# Reshaping a minibinder against a HAD family hydrolase

Target, a HAD family hydrolase from Eubacteriales: MKTVKLVIFDLDGTLVNTLEDLGVSTNYALKQYGYIEHPLENYRYFVGNGVYKLMERVLPEEVRSEKEIQRLKESFIQYYDTHLTDYTKPYDGIIELLHNLKDKGIKLAVATNKPHAQALRVVEACFEQGLIDRVEGQQDGKPHKPDPTVINELMAAYNVKNEEVLYVGDSDVDMQTAVNAKLRGIGVAWGFRGEEELLQSGAYAVIHEPFQLLQHITTK

Starting binder, 63 residues: MSEEEEEFARRFGKITEEQFMRRARRRLQFYLRRSKSLKNEERRESLKRDFLKLMRDLRARYQ

Predicted structure:
Amino acid sequence: MKTVKLVIFDLDGTLVNTLEDLGVSTNYALKQYGYIEHPLENYRYFVGNGVYKLMERVLPEEVRSEKEIQRLKESFIQYYDTHLTDYTKPYDGIIELLHNLKDKGIKLAVATNKPHAQALRVVEACFEQGLIDRVEGQQDGKPHKPDPTVINELMAAYNVKNEEVLYVGDSDVDMQTAVNAKLRGIGVAWGFRGEEELLQSGAYAVIHEPFQLLQHITTK
Amino acid sequence: MSEEEEEFARRFGKITEEQFMRRARRRLQFYLRRSKSLKNEERRESLKRDFLKLMRDLRARYQ
């Protein structure tokens, strides 16, 4: 019997719905330079691989140079830094899930390709202090998910074995991260991507509401 | 009406009075801090609605 001691969550599209703030901020930057803006719902497919990739994906193909991507990124960051959490909030049921897990003595961590400083601010704006035990956003010199480095570091920090960990996310990147770290990857269907993509990317299971995560932990 | 509250309580289970008081205080403290940080009145009203819903759901679990 396996007893879960650590749950690692993605942030955007898993714990919190950041779609509107990311989309509004990116469209603001696009408009500053006369580029075509995108419908907000399309951003669910642009997000997940870091800010640089988001900027690249939203630009017309013919202007996707390093210089233009960096120029757009600068404008995006200036706006996003002052509008980071205008619309961002937890998905329904997430807060209660986190409290339930914490009452069971389970450690709660975040691993996200979102820049570390922004990830910390999103968590602070969305959750009570102390509810999330550790936040690992993207830092210079460390590989992005789906590389398992950040996961292996978290497991070492909490001195847990693979079978004692669940990884929870909403995209192919998350499921691939879990596979690469040899963890059970729980896909969440309420996020940015769909159940088919999650299963195709190696999800151990797909859940449709936060409370269903409790079916995958062992209590004693 | 209360149907949604009862379903939420079934999904997450009942809580003790001590758990209710602790969580209610934490949620109130969070709500007050977050409300002060928001500049947009529509967002403050949305936050208030979300807070009140969370408190009703929590209350339903306490009985």

The target site combines acidic residues (Asp92, Glu96, Asp103, Glu128, Glu209), the basic Lys89 and nonpolar surfaces around Ile95, Ala125 and Phe211. The binder meets it with three helices. All structures and binding effects here are computed, not measured in a laboratory.

## R23Q+R34S

What happens when two helix 2 arginines become neutral?

Prediction: The modelled interaction gets weaker. Binder Gln23 touches target His99 but replaces a salt bridge to Asp103 with a hydrogen bond. Binder Ser34, probably too short, loses arginine's hydrogen bonds to the target backbone at Thr85 and Ala125.

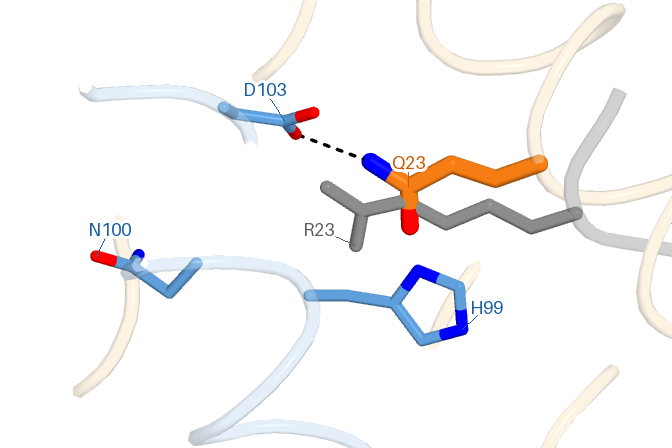
R23Q near target His99, Asn100 and Asp103, with the old side chain gray, the new one orange and target residues blue. These views use one predicted model apiece and draw its polar contacts as dashes; the discussion ignores those that don't recur across predictions.

## F30H+D50S

How do histidine at 30 and serine at 50 fare?

Prediction: This pair is expected to reduce affinity. Binder Phe30 normally lies against target residues Ala125 to Glu128, while binder Asp50 pairs with target Lys89. The variant cannot be placed reliably, so its contacts are unknown and either substitution could be responsible.

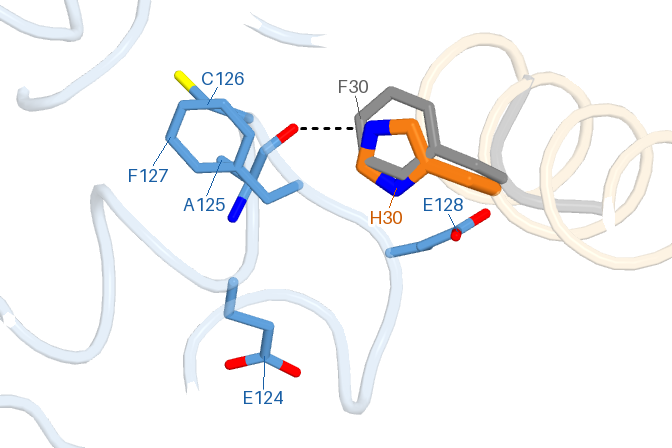
F30H beside target residues Glu124 to Glu128.

## R11K+F12M

What do lysine and methionine do in helix 1?

Prediction: Predicted binding is improved, and both join the running best. Binder Lys11 keeps contact with target Phe211 but lacks arginine's salt bridge to Glu209. Binder Met12 also touches Phe211, exchanging Gly93 and Glu96 for His99 and Asn100. Its flexibility may help the binder settle, since binder Arg27 gains a salt bridge to target Glu128.

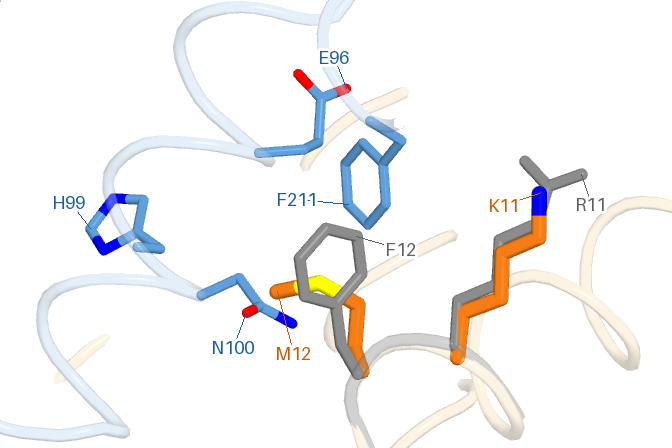
R11K+F12M near target Glu96, His99, Asn100 and Phe211, with the old binder laid onto the new pose.

## F8Y+M12I

What follows from adding a hydroxyl at 8 and branching at 12?

Prediction: The pair underperforms in silico. Binder Phe8 and Met12 both rest on target Phe211, whereas Tyr8 and Ile12 make no lasting target contact. Binder Lys11 leaves that ring too, suggesting that helix 1 fits less well overall.

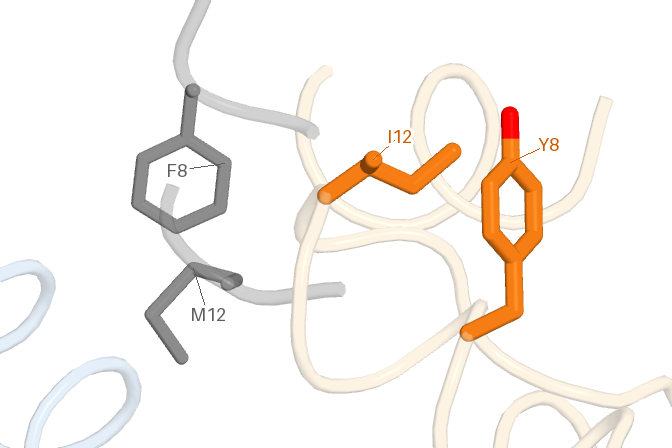
F8Y+M12I, with the old binder laid onto the new pose.

## S46D+D57R

How does changing the charges along helix 3 affect binding?

Prediction: The modelled interaction gets much stronger, and both substitutions are kept. Binder Asp46 turns serine's hydrogen bond with target Lys89 into a salt bridge. Binder Arg57 replaces an acid unfavorably close to target Glu96, forming salt bridges with Asp92 and Glu96. Binder Lys53 also pairs with Asp92. Better charge matching is the likely explanation.

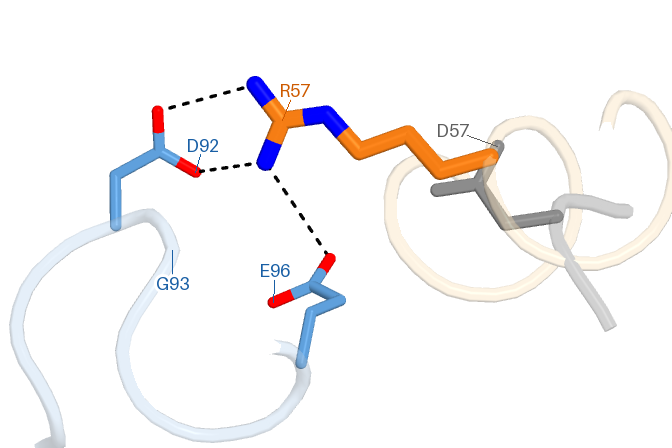
D57R beside target Asp92, Gly93 and Glu96.

## R26L

What does leucine do in place of binder Arg26?

Prediction: This substitution is expected to enhance affinity and is carried forward. Arginine only grazes target Glu128, while leucine packs against it, plausibly using the glutamate's nonpolar stem. Elsewhere, binder Lys11 gains a salt bridge to target Glu209.

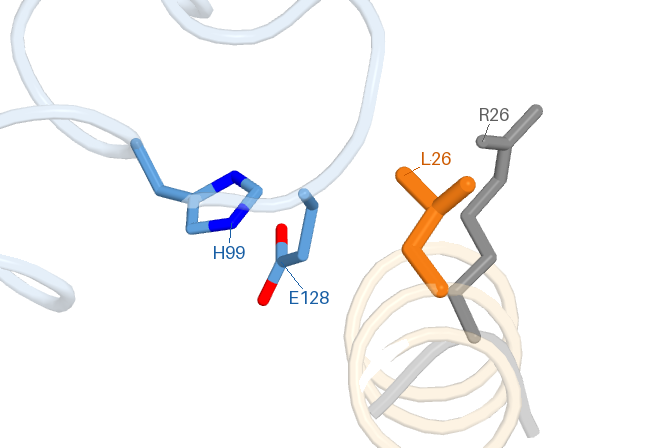
R26L near target His99 and Glu128.

## R27A+R57Y

What if alanine and tyrosine replace arginines on helices 2 and 3?

Prediction: The predicted effect is strongly negative. Binder Ala27 loses the contact with target Ile95 and the salt bridge to Glu128. Binder Tyr57 lies against target Glu96, but the salt bridges to Asp92 and Glu96 disappear. Weakening two neighboring attachments at once probably accounts for the drop.

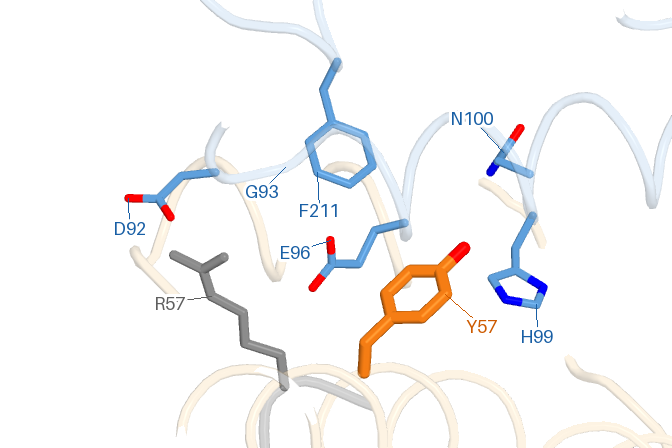
R57Y with target Asp92, Gly93, Glu96, His99, Asn100 and Phe211.

## R43Y

How does an aromatic ring behave at binder position 43?

Prediction: Predicted binding is essentially unchanged, so Arg43 stays. Arginine rests on target Tyr87, and tyrosine touches both Tyr87 and Asp86. Either large side chain seems able to cover this loop.

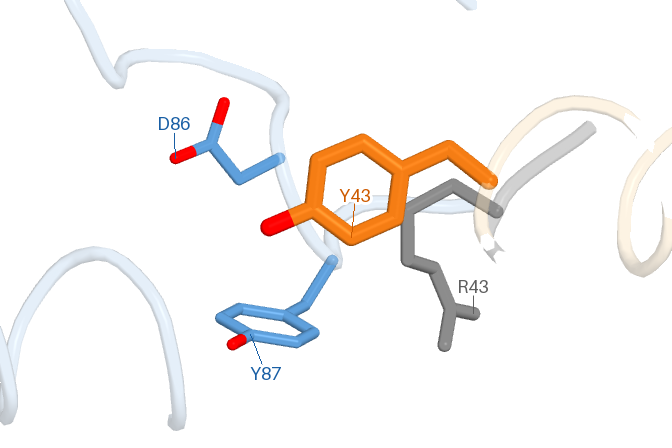
R43Y beside target Asp86 and Tyr87.

## K11Y+R23F

What comes of exchanging two positive charges for rings?

Prediction: Predicted binding is reduced. Binder Tyr11 touches target Phe211 and hydrogen-bonds to Gln215, but loses the Glu209 salt bridge. Binder Phe23 contacts target Ile95 and His99, giving up bonds to Asn100 and Asp103. The new packing apparently cannot repay the lost polar interactions.

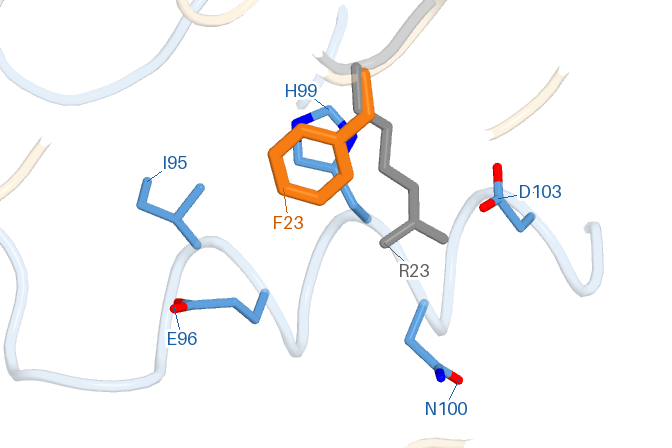
R23F among target Ile95, Glu96, His99, Asn100 and Asp103.

## K11W+R34M

What do tryptophan at 11 and methionine at 34 bring?

Prediction: The pair underperforms badly in silico. Binder Trp11 retains target Phe211 but not the Glu209 salt bridge. Binder Met34 still touches target Ala125, yet cannot donate arginine's hydrogen bonds to Thr85 and Ala125. Together with the earlier serine variant, this suggests that position 34 needs both reach and donors, though neither step isolates it.

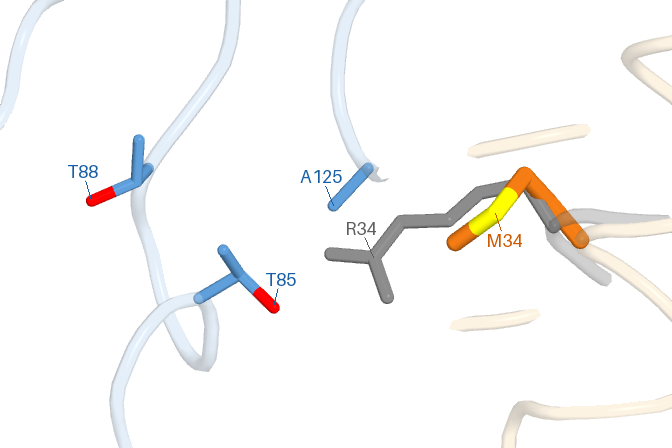
R34M near target Thr85, Thr88 and Ala125.

## R22A+R57A

What is the effect of alanine at both 22 and 57?

Prediction: The modelled interaction gets weaker. Binder Ala22 loses the salt bridge to target Asp103, and binder Ala57 only brushes target Glu96, where arginine bridges both Asp92 and Glu96. Reduced attraction to these acids is the probable cost.

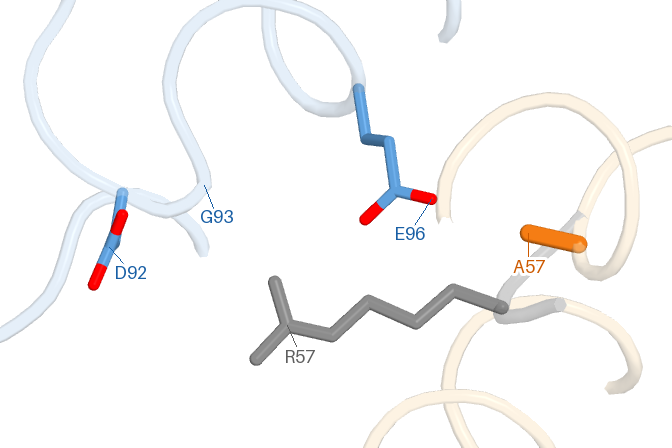
R57A facing target Asp92, Gly93 and Glu96.

## L38Y+L54E

What happens when a loop leucine and a helix 3 leucine are replaced?

Prediction: The predicted effect is about neutral, and neither is kept. Binder position 38 only skims target Thr85 and its surroundings either way. Binder Glu54 loosens leucine's packing on target Ile95 and Glu96, and binder Arg57 loses its Glu96 salt bridge. The contacts do not explain why these losses are tolerated.

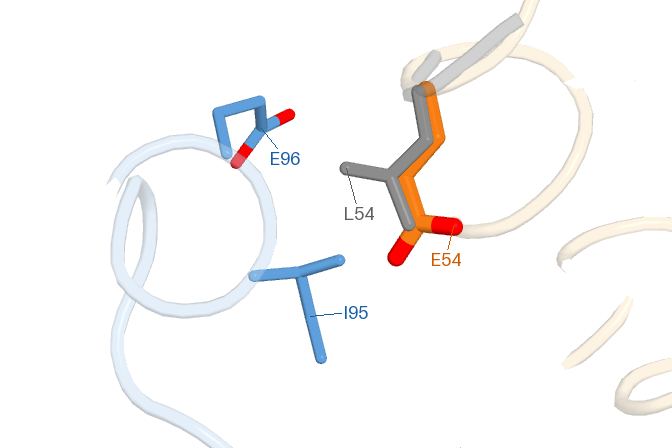
L54E beside target Ile95 and Glu96.

## K11T+R57H

How do threonine at 11 and histidine at 57 compare with the running best?

Prediction: They are expected to reduce affinity. Binder Thr11 touches target Phe211 without pairing with Glu209. Binder His57 hydrogen-bonds to target Glu96, but histidine is shorter than arginine and usually neutral, which may explain why both salt bridges there vanish.

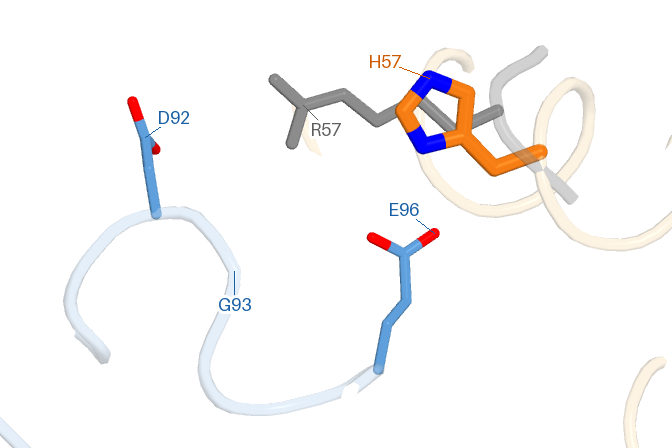
R57H near target Asp92, Gly93 and Glu96.

## R33N+D46T

What changes with neutral polar residues at 33 and 46?

Prediction: The pair performs about equally in silico, leaving the running best in place. Binder Asn33 loses a hydrogen bond to the target's Glu124 backbone, and binder Thr46 loses the salt bridge to target Lys89. Both bonds seem dispensable, hinting that D57R supplies much of the earlier helix 3 gain.

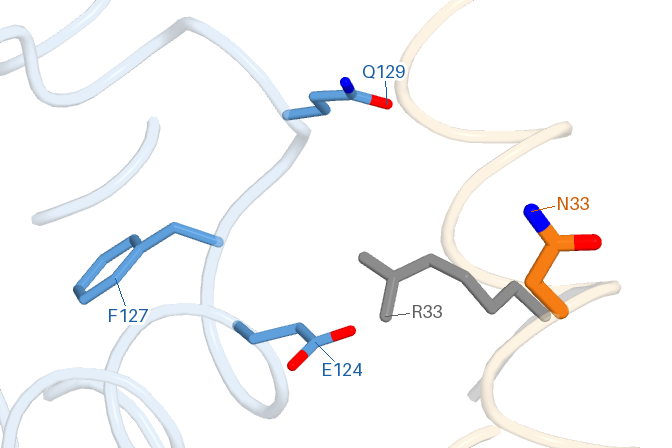
R33N near target Glu124, Phe127 and Gln129.

## R27Q+R61M

What do glutamine at 27 and methionine at 61 contribute?

Prediction: Predicted binding is improved, and both are kept. Binder Gln27 trades arginine's contact with target Ile95 and salt bridge to Glu128 for hydrogen bonds to His99 and Glu128. Binder Met61 gives up a hydrogen bond to target Asn100 and has no stable target contact. Unlike alanine, glutamine preserves polar bonding at 27, a plausible but unisolated source of the gain.

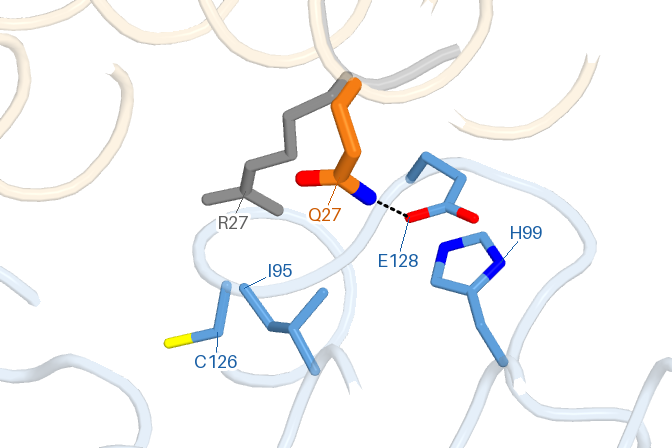
R27Q among target Ile95, His99, Cys126 and Glu128.

## The overall best design

The best design carries R11K+F12M+R26L+R27Q+S46D+D57R+R61M. Its predicted binding is much stronger than that of the start, and its interface is modelled with confidence.

Final sequence: MSEEEEEFARKMGKITEEQFMRRARLQLQFYLRRSKSLKNEERREDLKRDFLKLMRRLRAMYQ

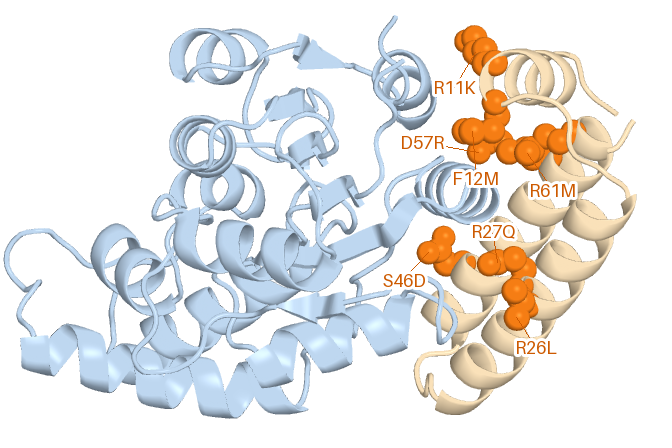
The final complex, with the target pale blue, the binder pale orange and side chains that differ from the start as orange spheres.

## What does this target want from a binder?

The predictions favor positive charges facing the target's acids: binder Arg22 and Arg23 at Asp103, Lys53 at Asp92, and Arg57 at Asp92 and Glu96. Target Lys89 is met by binder Asp50 and the seemingly less important Asp46.

On helix 1, they favor binder Phe8 against target Gly93 and Glu96, with Lys11 and flexible Met12 on Phe211. On helix 2, they favor Leu26 packed against target Glu128, Gln27 hydrogen-bonding to His99 and Glu128, aromatic Phe30 over Ala125 to Glu128, and Arg34 donating to the Thr85 and Ala125 backbone.

Binder positions 33, 38, 43 and 54 appear more tolerant. The predictions disfavor an acid at 57, the tested replacements for Lys11, and exchanging the arginines at 22, 23, 34 or 57 for neutral residues, although these lessons come from paired substitutions.